Researcher: The site on the spirochaete ribosomal silencing factor RsfS mixes hydrophobic patches with charged side chains, so a binder must cover the former without burying the latter unpaired.

The target is: MEKLISDLVSLINEKSGENLKVYDVSEITTITKFVFIVTANSNIHAQSLTKYVTDALLENNYGQYLMSKNVETNNPWILVDASDIIFHIFEAESREFYNLEKLYIRGTCLV

The starting nanobody, numbered sequentially like the target, is: DVQLQASGGGSVQAGGSLRLSCVASQNTSDPYVMGWYRQVPGSQRERVALIRDDKTKYAGSVEGRFTISRDNAKNSIYLQMNNLKPEDSAVYYCRAFNFRFYWGQGTQVTVSS

Modeller: All structures and mutation effects here are computed predictions, not measurements. Residues are the binder's unless called the target's, and only improvements enter the working design.

Researcher: Y32 touches target Y98, N99, L100 and L103; F99 touches target T29, I31, L103 and Y104. Is binding gained or reduced with Y32W and F99L?

Modeller: Greatly reduced, in the prediction. No reliable pose emerges, so contacts cannot explain why.

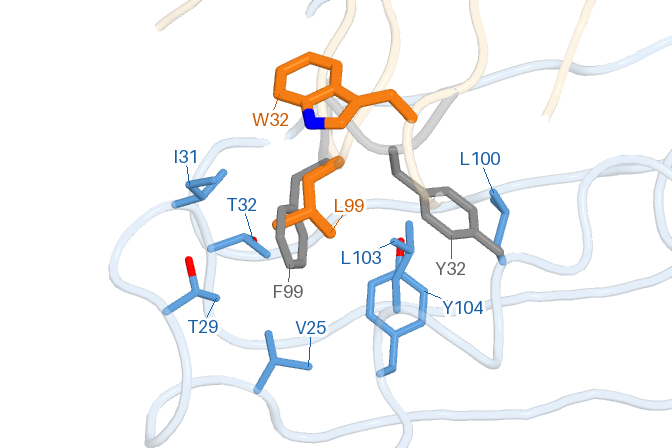
Y32W and F99L near target I31, L100 and L103, with old side chains gray, new ones orange and target residues blue. Throughout, dashed lines are the polar contacts of just the one model drawn; the text follows the consensus of the predictions, so the two can differ.

Researcher: D53 forms a salt bridge with target K102. Does D53E with F99M raise, lower or preserve binding?

Modeller: It preserves predicted binding. E53 keeps the bridge, and M99 still meets target T29, I31 and Y104. Flexible methionine may approximate the ring's shape.

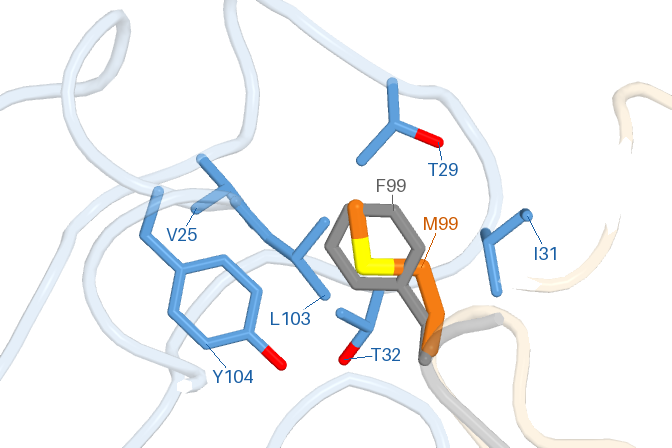
F99M near target T29, I31 and Y104.

Researcher: R100 pairs with target D81 and hydrogen-bonds to the backbone of target I31 and S83. After R100F and F99L, does binding go down?

Modeller: Yes, predicted binding falls, and the pose is uncertain. Phenylalanine cannot supply that salt bridge, which may contribute.

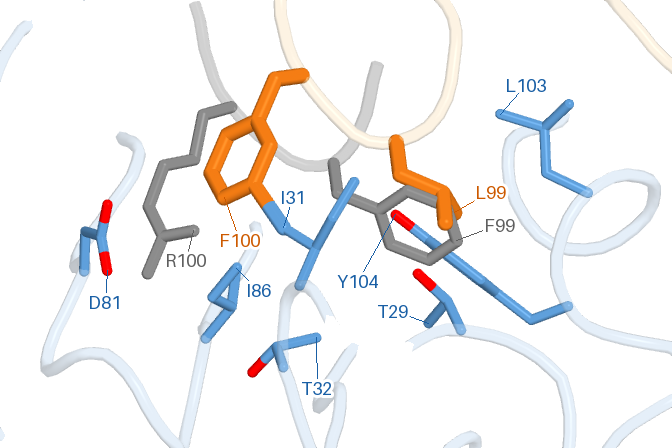
F99L and R100F near target I31, D81 and Y104.

Researcher: K57 rests against target F97. True or false: K57L with F99V costs binding.

Modeller: True, as modelled. There is no dependable pose, but valine may be too short to replace F99.

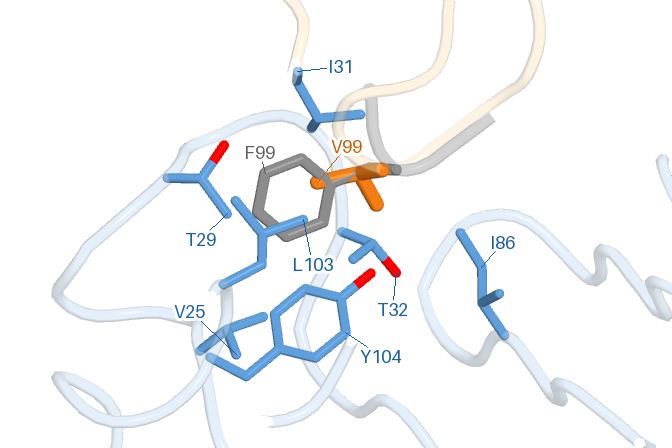
F99V near target T29, I31 and Y104.

Researcher: N98 grazes target I31 and L103. Is N98S with D53S an upgrade?

Modeller: No, a predicted sideways move. S53 loses the bridge to target K102, suggesting it is dispensable, and S98 only brushes target I31.

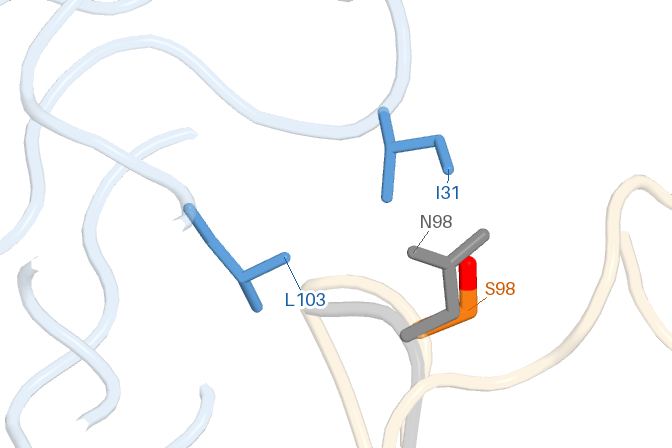
N98S near target I31 and L103.

Researcher: Binder F97 sits against target W77, L79, H88 and L100. Is binding gained or reduced with Y32E, F97L and F99L?

Modeller: Predicted binding is sharply reduced, with no trustworthy pose. Removing three rings together probably sacrifices too much packing.

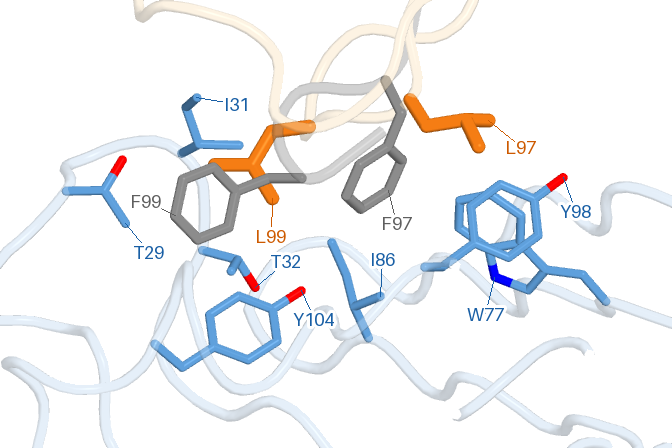
F97L and F99L, laid onto the earlier pose, near target I31, W77 and Y104.

Researcher: F101 covers target W77 and L79. Does F101V with K57F and R100M raise, lower or preserve binding?

Modeller: It lowers expected binding and leaves the placement unresolved. Losing either R100's charge or F101's broad surface could be responsible.

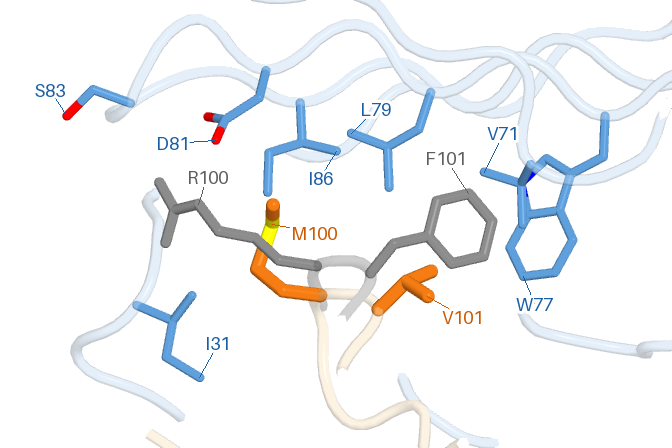
R100M and F101V near target W77, L79 and D81.

Researcher: R52 hydrogen-bonds to the backbone of target F97 and Y98, close to target K102; R95 pairs with target E72. After Y32I, R52E and R95G, does binding go down?

Modeller: Yes, steeply in the prediction. Without a credible pose, the cause remains open.

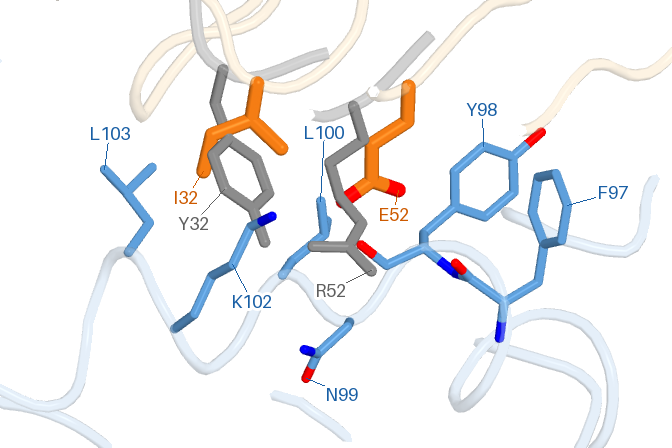
Y32I and R52E near target F97, Y98 and K102.

Researcher: T56 skims target F97. True or false: Y32H, R52L and T56I cost binding.

Modeller: False; predicted binding improves, and this mutant becomes the working design. H32 keeps the backbone hydrogen bond to target Y98, L52 lies against target F97 and Y98, and K55 gains a hydrogen bond to target F97's backbone. I56 makes no lasting contact. Removing a positive charge beside target K102 may help, though no mutation is isolated.

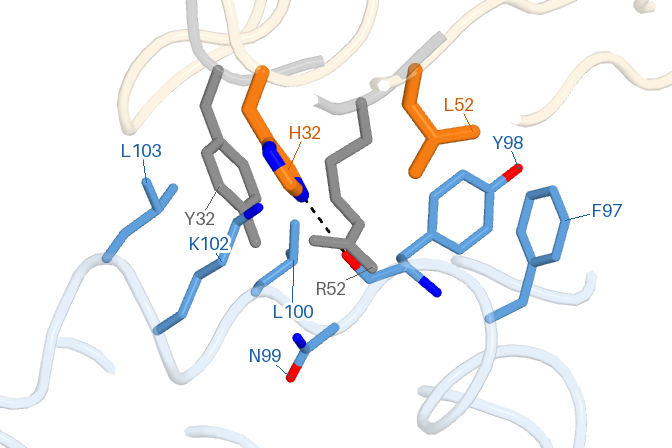
Y32H and R52L near target F97, Y98 and K102.

Researcher: L50 touches target Y98, and R100 still pairs with target D81. Is L50I with R100Y an upgrade?

Modeller: No, a predicted downgrade. I50 touches target F97 and Y98. Y100 hydrogen-bonds to target D81 but lacks arginine's salt bridge and backbone bonds, plausibly a poor trade.

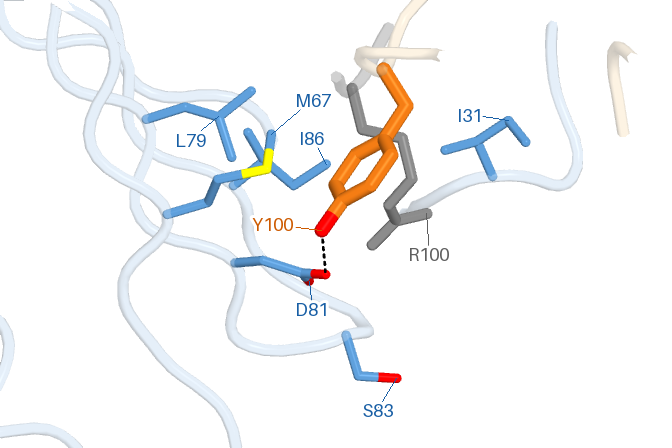
R100Y near target L79, D81 and I86.

Researcher: Y102 just reaches target I31. Is binding gained or reduced with L50N, F97L and Y102K?

Modeller: Heavily reduced, as computed. The binder shifts: N50 and L97 meet target L110, K102 has no stable partner, and H32 loses its bond to target Y98. Weaker hydrophobic anchoring may explain the move.

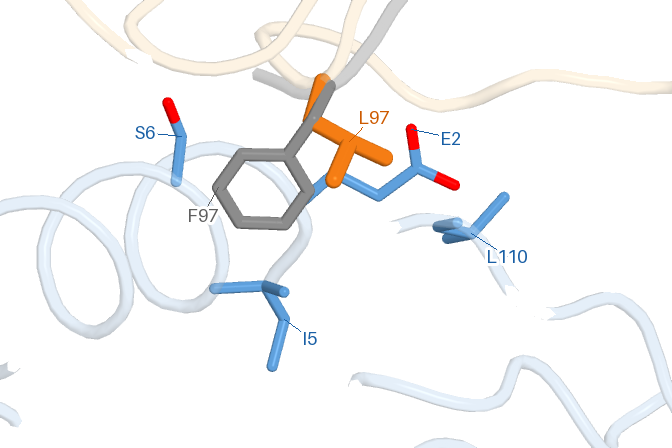
F97L near target E2 and L110, with the old binder laid onto the new pose.

Researcher: Binder F97 and F101 share target W77 and L79. Do F97I, R100F and F101Y raise, lower or preserve binding?

Modeller: They lower predicted binding greatly. No pose is convincing, though losing arginine's polar bonds is again a possible cause.

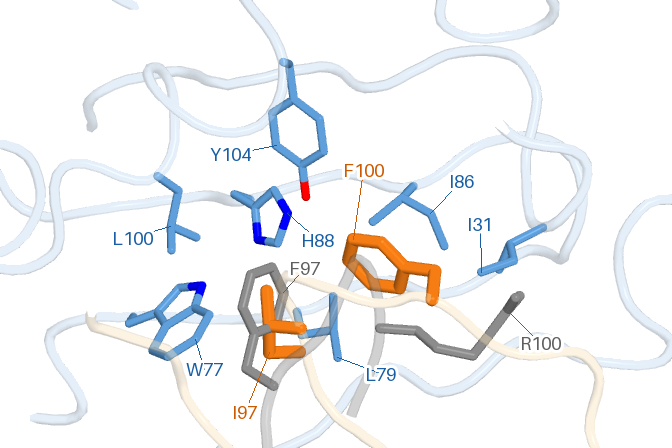
F97I and R100F near target I31, W77 and L79.

Researcher: K57 still touches target F97. After K57R, F97E and Y102F, does binding go down?

Modeller: No, predicted binding stays level. R57 keeps that contact, F102 meets target I31, and E97 touches target W77 while hydrogen-bonding to target Y104. The new contacts may offset the lost ring.

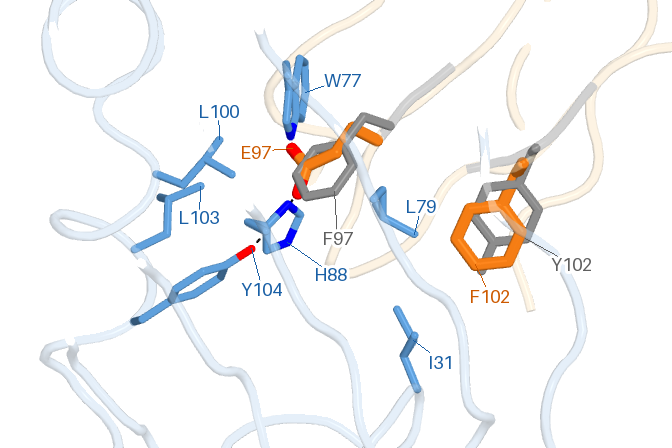
F97E and Y102F near target I31, W77 and Y104.

Researcher: R95 now only brushes target N70, E72 and W77. True or false: R95G with F97W costs binding.

Modeller: True, the predicted loss is large, with no settled pose. Tryptophan might crowd the site, or glycine might loosen the base of CDR3.

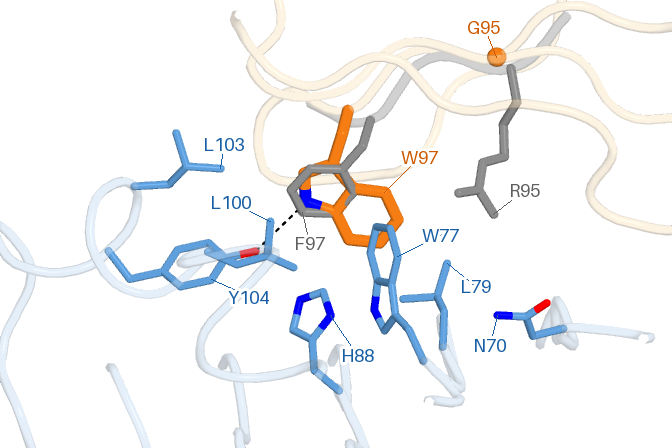
R95G and F97W near target N70, W77 and H88.

Researcher: P31 has no stable target contact, and N98 grazes target I31. Is P31I with N98Y an upgrade?

Modeller: Yes, a predicted upgrade, and both join the working design. Binder Y98 rests on target I31, and F99 also reaches target I28, suggesting fuller coverage of that hydrophobic loop. Binder I31 makes no steady contact but could act indirectly.

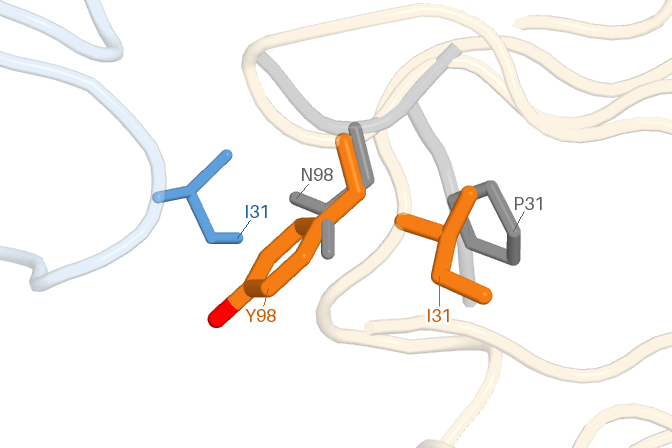
P31I and N98Y, shown with target I31.

Researcher: D53 still pairs with target K102, while binder Y98 and F99 share target I31. Is binding gained or reduced with D53E, Y98M and F99L?

Modeller: Reduced, in the prediction. E53 loses the bridge, M98 scarcely reaches target I31, and L99 misses target I28. Since the bridge seems dispensable, thinner packing is the likelier cause.

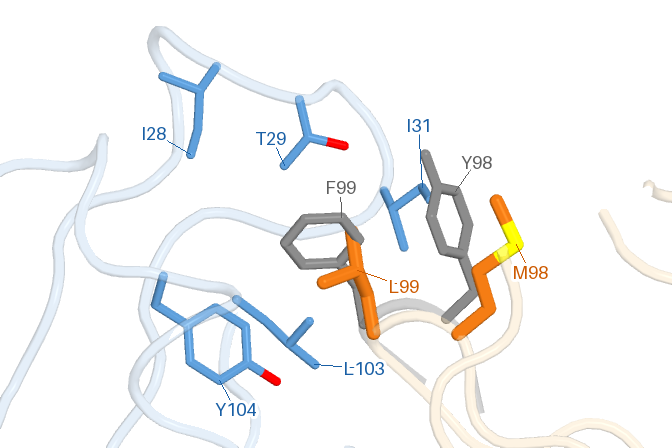
Y98M and F99L near target I28, I31 and Y104.

Researcher: F99 touches target I28, T29, I31 and Y104; Y102 skims target I31. Do F99Y and Y102E raise, lower or preserve binding?

Modeller: They lower modelled binding sharply. Y99 misses target I28, E102 finds no steady partner, and R100 loses its packing against target I31. Added polarity may be costly here, but these modest changes hardly explain so large a drop.

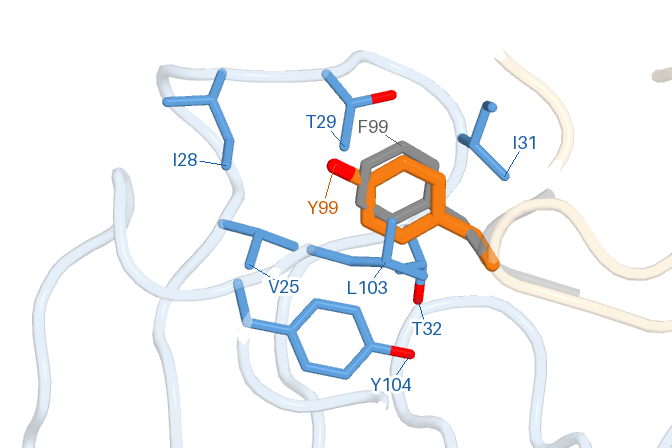
F99Y near target I28, I31 and Y104.

Researcher: Which design comes out best?

Modeller: The one carrying P31I, Y32H, R52L, T56I and N98Y. Its predicted binding is far better than the start's, with moderate confidence in the interface.

Its sequence is: DVQLQASGGGSVQAGGSLRLSCVASQNTSDIHVMGWYRQVPGSQRERVALILDDKIKYAGSVEGRFTISRDNAKNSIYLQMNNLKPEDSAVYYCRAFYFRFYWGQGTQVTVSS

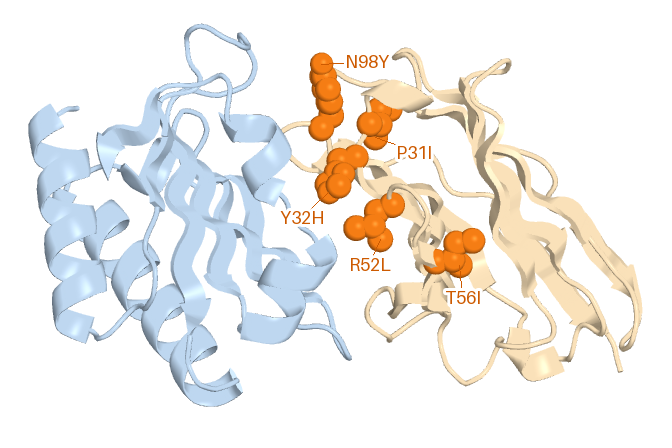
The final complex, with the target pale blue, the binder pale orange and side chains changed from the start as orange spheres.

Researcher: What does this target want from a binder?

Modeller: The predictions favor hydrophobic coverage with a few polar anchors. In CDR3, that means F97 and F101 over target W77 and L79, Y98 and F99 against the loop around target I31, and R100 paired with target D81. Along the target helix bearing F97 and Y98, they favor L50 and L52, with H32 and K55 bonding to its backbone.

They disfavor mutants that replace R100, put glycine at 95, or put leucine, valine or tyrosine at 99. Methionine at 99, glutamate at 97 and serine at 53 are tolerated in their particular combinations. Every mutant carries several mutations, so each single-position preference remains an inference.